Student: The target is a bacterial ClbS/DfsB family four-helix bundle protein, with this sequence: MTLQEIIADIHALNEDLEAYERKYGVLSETFYESYTSGEEPEDDTWMPDWADWAGAYKILFRRREQYPRAIQALRE

The starting nanobody, numbered sequentially along its chain, is: ELQLVESGGGLVQAGGSLTVSCAASGRTDGILFMGWSRQAPGKERELVAGIDDDDLTLYADTVKGRFTISRDNAKNTLYLQMNSLKPEDTAMYYCAALIYSGGRRRTLYWGQGTQVTVSG

Here is the predicted structure of the unmutated complex.
């Protein structure tokens, strides 16, 4: 991936996370801690959004790990 | 493209057990989450069990302790073991998969379903 593609993905994924944060009233970090602990919401109608939200959050972390490596490659 | 094919549904007595399977084929790389949803007549489809790409499992309260989801990654096959079945578990059971295909694209795919009927 190019540096520009990494940055574009980070921005787009943050937009997706922000939409879920507005819908459910918690920040993605709080959601993800509940998700990884196996804690489930009272209302099972959340579960399809949970899968997508968790997926987006994990991809964002992957892009944020890639970013410093791409910056380092430019300096070398 | 991804294809999902369920099998193993049938008629079972209350208190009995049944395993349903979902074979994933085609483009299977990038699966973030797989799950089982069910739909009884006149009701909305509900996700009852799921497993993500880190093997974290989720269950609806109505099936906890009775249903077990598992996955064989070598065969790209998802399983749902259903024990202590009740008449209210009667539904069409659908396999679902969430696929990441690059950028921000996440796409949800569905199978055609397998019927589970619990009598008694």
């Amino acid at each position: 991936m190019t540096l520009q593609e990494i940055i574009a993905d980070i921005h787009a994924l943050n937009e997706d996370l922000e939409a879920y944060e507005r819908k459910y009233g918690v920040l993605s970090e709080t959601f993800y801690e509940s998700y990884t602990s196996g804690e489930e919401p009272e209302d099972d109608t959340w579960m399809p959004d949970w899968a997508d939200w968790a997926g987006a959050y994990k991809i964002l972390f992957r892009r944020r790990e890639q970013y410093p490596r791409a910056i380092q490659a430019l300096r070398e | 493209e991804l294809q999902l094919v369920e099998s193993g549904g049938g008629l079972v007595q209350a208190g009995g057990s049944l395993t349903v399977s979902c074979a994933a084929s085609g483009r299977t790389d990038g699966i973030l989450f797989m799950g089982w949803s069910r739909q009884a007549p006149g009701k909305e489809r509900e996700l009852v069990a799921g497993i993500d790409d880190d093997d974290l499992t989720l269950y609806a309260d109505t099936v906890k302790g009775r249903f077990t989801i598992s996955r064989d990654n070598a065969k790209n096959t998802l399983y749902l073991q259903m024990n202590s079945l009740k008449p209210e578990d009667t539904a069409m059971y659908y396999c679902a998969a969430l696929i990441y295909s690059g950028g921000r694209r996440r796409t949800l795919y569905w199978g055609q379903g397998t019927q589970v009927t619990v009598s008694g």

Tutor: Every structure and outcome here is a prediction from a modelled, scored interface, not a measurement.

Student: What does G103H/R106L do to the binder?

Tutor: In CDR3, G103 grazes target D9, while R106 forms salt bridges with target D16 and D52 and rests against D52 and I59. The variant is far inferior by the score, with no reliable binding pose. Losing the bridges is a plausible cause, but the two substitutions cannot be separated.

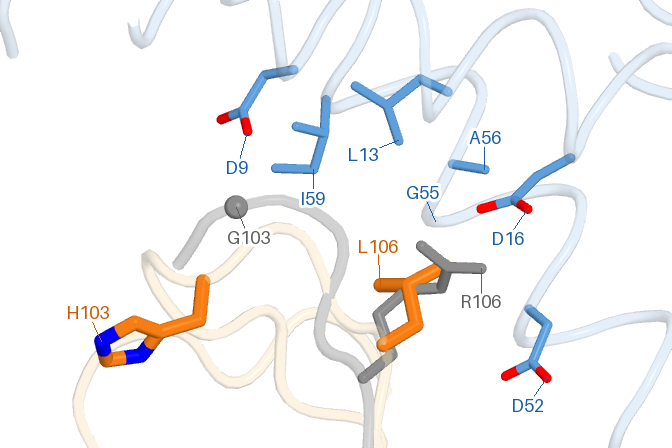
G103H/R106L near target D9, D16, D52 and I59, with old side chains gray, new ones orange and target residues blue. The close-ups each come from a single predicted structure, whose polar contacts are dashed; the text counts only contacts that most of the models share.

Student: What about D52I in CDR2?

Tutor: The binder's own D52 lies against target Y35, hydrogen-bonds to it and pairs with target K58. The modelled interface deteriorates sharply, and no dependable pose emerges. Isoleucine can supply neither polar interaction, which probably explains the loss.

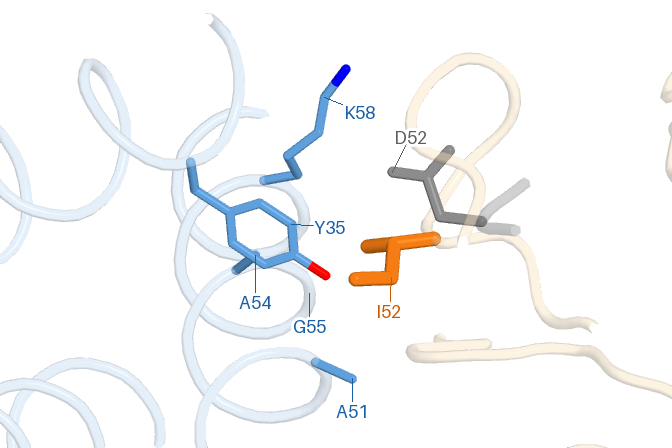
Binder D52I beside target Y35 and K58.

Student: And S101E?

Tutor: S101, in CDR3, has no lasting contact with the target. The substitution is computed to be favorable, and this variant becomes the parent sequence. Glutamate finds no steady partner either. Binder R104 gains packing against target D16 and binder R106 loses it against target I59, but these changes do not clearly explain the gain.

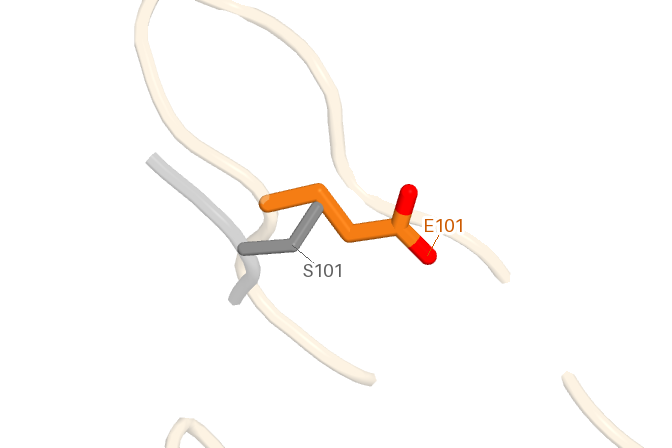
Binder S101E, with no target residue near enough to draw.

Student: How does F33W/G103V fare?

Tutor: F33 in CDR1 sits against target A51, and G103 brushes target D9 and L13. The pair is predicted to destabilize the complex greatly. Tryptophan reaches target M47 as well as A51, and valine meets target D9, but the binder shifts and its K64 loses a salt bridge to target E40. Added bulk at either site may be responsible.

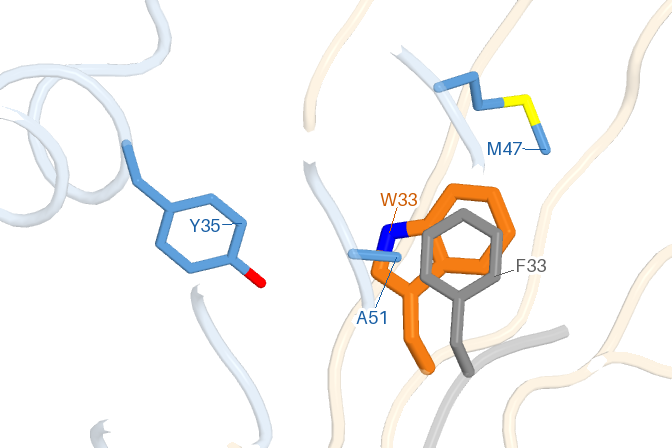
F33W with target Y35, M47 and A51.

Student: What happens with R106H alone?

Tutor: R106 bridges target D16 and D52 and leans on the latter. Histidine is computed to be highly unfavorable, leaving the binder without a trustworthy placement. Shorter and mostly uncharged, it probably cannot span the two carboxylates as arginine does.

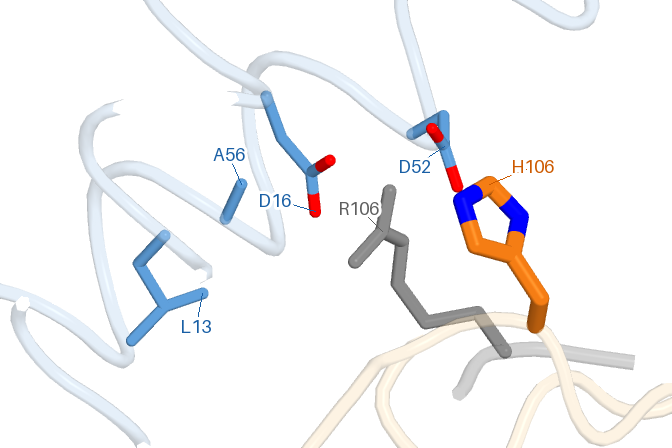
R106H among target L13, D16, D52 and A56.

Student: And L32V in CDR1?

Tutor: L32 rests on target I59. By the score, the variant is far inferior. Valine keeps no steady target contact, and binder R104 stops packing against target D16. Being hydrophobic seems insufficient here without leucine's reach.

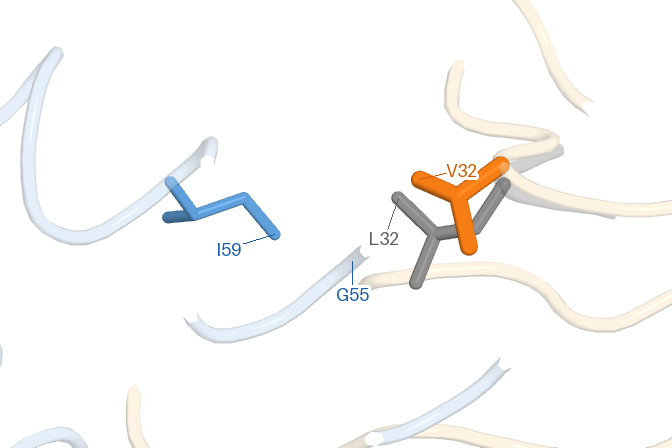
L32V near target G55 and I59.

Student: What does F33L do?

Tutor: It replaces the ring lying against target A51, and the modelled interface deteriorates. Leucine still touches A51, but the pose moves. Binder L58 picks up target G38 and E39, while binder L47 leaves target P48 and binder K64 loses its bridge to target E40. The ring's shape may help set how the nanobody sits.

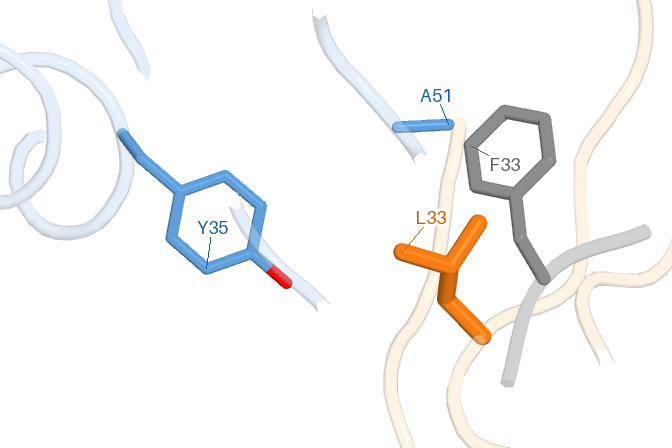
F33L beside target Y35 and A51.

Student: How about L32K/R104L?

Tutor: L32 contacts target I59, while R104 in CDR3 lies against target A12 and D16 and forms salt bridges with E15 and D16. Together the substitutions are predicted to destabilize the complex severely. In a shifted pose, lysine has no steady partner and the new leucine meets target D9, L13 and I59. Given L32V, losing L32 could suffice, though this variant does not isolate it.

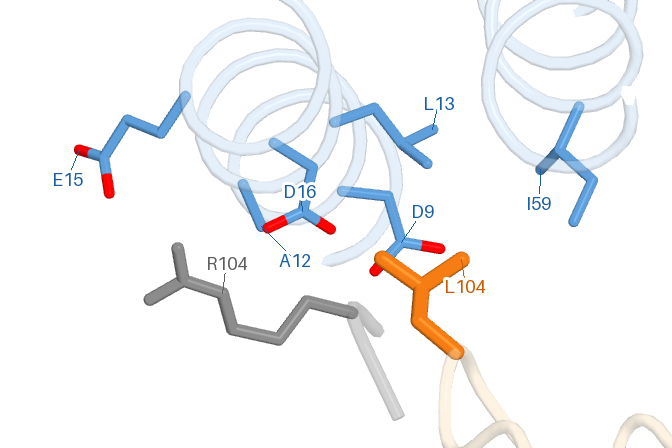
R104L with target D9, A12, L13, E15, D16 and I59.

Student: What comes of L56N/L108V?

Tutor: L56 in CDR2 touches target Y35 and T36, whereas L108 in CDR3 has no consistent contact. This variant is superior by the score and becomes the parent sequence. Asparagine keeps both neighbors, valine still has none, and binder K64 gains packing against target E40. The contacts offer no clear reason, and neither substitution can take sole credit.

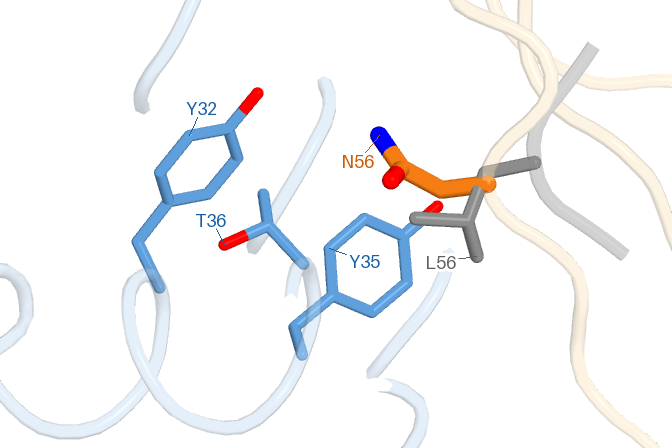
L56N near target Y32, Y35 and T36.

Student: And D52L in the binder?

Tutor: That removes the aspartate engaging target Y35 and K58. The change is computed to be strongly unfavorable, and no convincing pose is found. Leucine thus echoes isoleucine, suggesting that this site needs a charged hydrogen-bond acceptor more than hydrophobic filling.

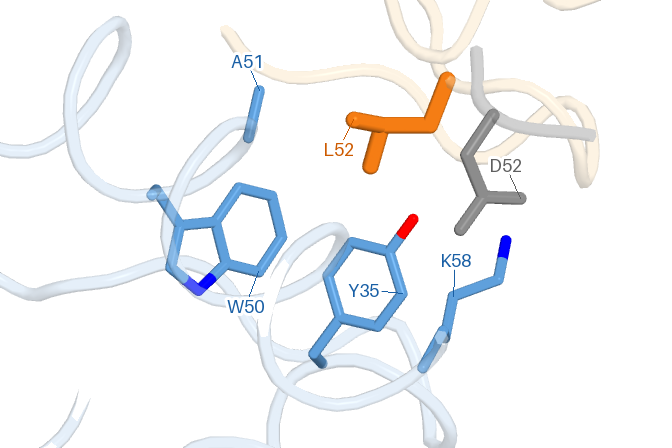
Binder D52L with target Y35, W50, A51 and K58.

Student: What about F33R?

Tutor: The phenylalanine on target A51 gives way to a flexible cation. The modelled interface deteriorates greatly. Arginine forms a salt bridge with target D52, but in a different pose. One new charge pair apparently cannot replace the ring's fit on a small nonpolar patch.

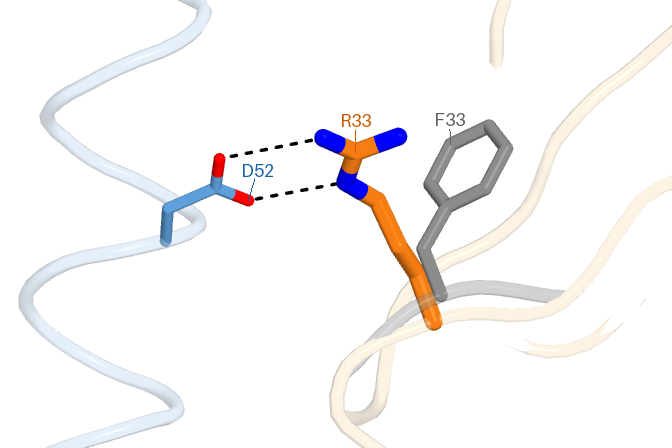
F33R near target D52, with the old binder laid onto the new pose.

Student: How does R104G compare?

Tutor: R104 packs against target A12 and D16 and pairs with E15 and D16. Glycine is predicted to stabilize the complex, so it joins the parent sequence. Its backbone hydrogen-bonds to target D9, and binder Y100 now packs against D9 too. Flexibility may let the loop settle against this helix, outweighing the lost salt bridges.

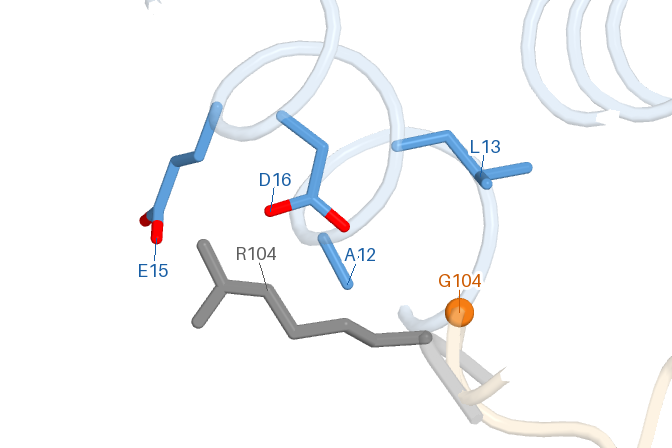
R104G beside target A12, L13, E15 and D16.

Student: And D29S/N56L?

Tutor: D29 in CDR1 has no regular partner, and N56 touches target Y35 and T36. The score is essentially unchanged, so the parent sequence stays. Serine makes no steady contact, and leucine keeps the same neighbors. Position 56 seems to accept either residue, although D29S clouds the comparison.

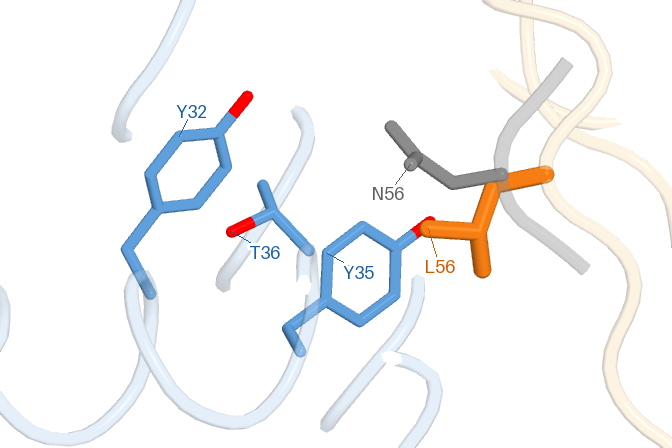
N56L near target Y32, Y35 and T36.

Student: What does G103Y do?

Tutor: In this parent sequence, G103 makes a backbone hydrogen bond to target D9. The substitution is computed to be about neutral and is not kept. Tyrosine preserves that bond and adds packing against target E5 and A8, but binder G104 loses its own bond to D9. The effects may cancel.

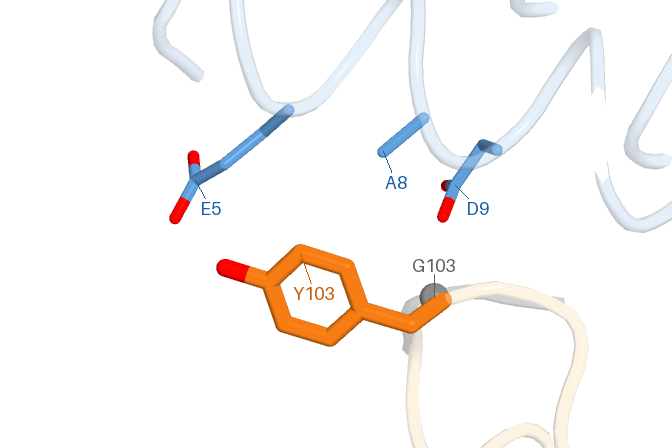
G103Y with target E5, A8 and D9.

Student: What about D53N in CDR2?

Tutor: D53 forms a salt bridge with target K58. The modelled interface holds roughly level, and the parent sequence stands. Asparagine only skims K58, but binder D52 and D54 probably satisfy that charge already.

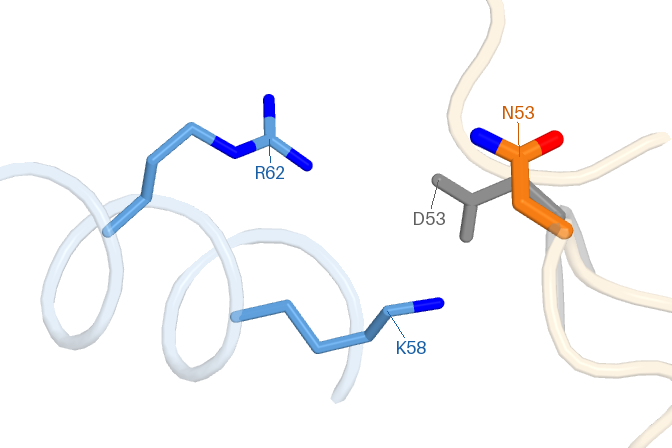
D53N near target K58 and R62.

Student: And Y59T?

Tutor: Y59 in CDR2 has a backbone hydrogen bond to target E40. Predicted stability is about the same, and the substitution is not carried forward. Threonine keeps the bond, while binder A60 and T62 gain contacts with target M47 and D44, respectively. A backbone interaction plausibly depends little on the side chain.

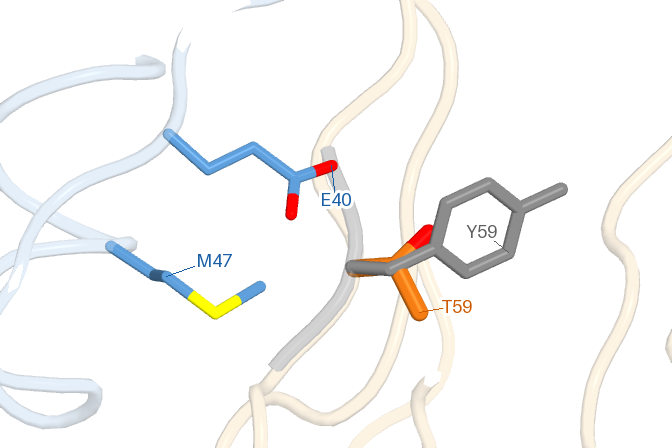
Y59T beside target E40 and M47.

Student: Which variant ranks highest overall?

Tutor: The one carrying L56N/S101E/R104G/L108V. It is far superior to the start by the score, and its interface is predicted with confidence. Its sequence is: ELQLVESGGGLVQAGGSLTVSCAASGRTDGILFMGWSRQAPGKERELVAGIDDDDNTLYADTVKGRFTISRDNAKNTLYLQMNSLKPEDTAMYYCAALIYEGGGRRTVYWGQGTQVTVSG

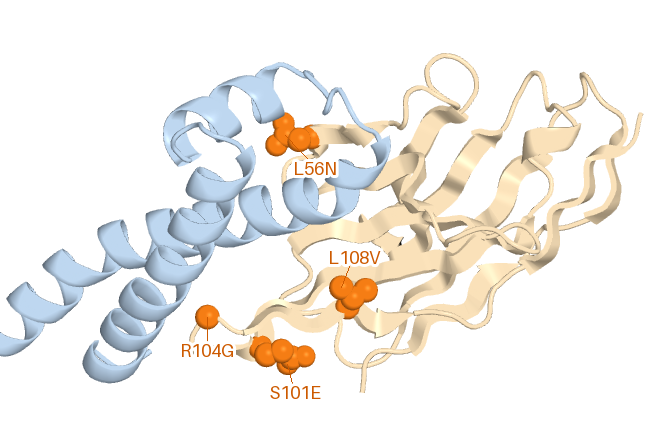
The final complex, with the target pale blue, the binder pale orange and the side chains that differ from the start as orange spheres.

Student: So what does this target want from a binder?

Tutor: The predictions favor two charged anchors: arginine at binder position 106, spanning target D16 and D52, and aspartate at binder position 52, engaging target Y35 and K58. They also favor well-fitted nonpolar residues in CDR1, with leucine at 32 reaching target I59 and phenylalanine at 33 covering target A51. In CDR3, glycine at 104 is preferred to arginine, probably because it lets the backbone approach target D9, and glutamate at 101 helps for unclear reasons.

Binder positions 53, 56 and 59 look more tolerant, as does 103 when 104 is glycine. The predictions argue against hydrophobic residues at binder 52, replacing R106, shortening L32, or changing the shape or charge of F33. They also disfavor variants that gain contacts while shifting the pose and breaking the bridge from binder K64 to target E40.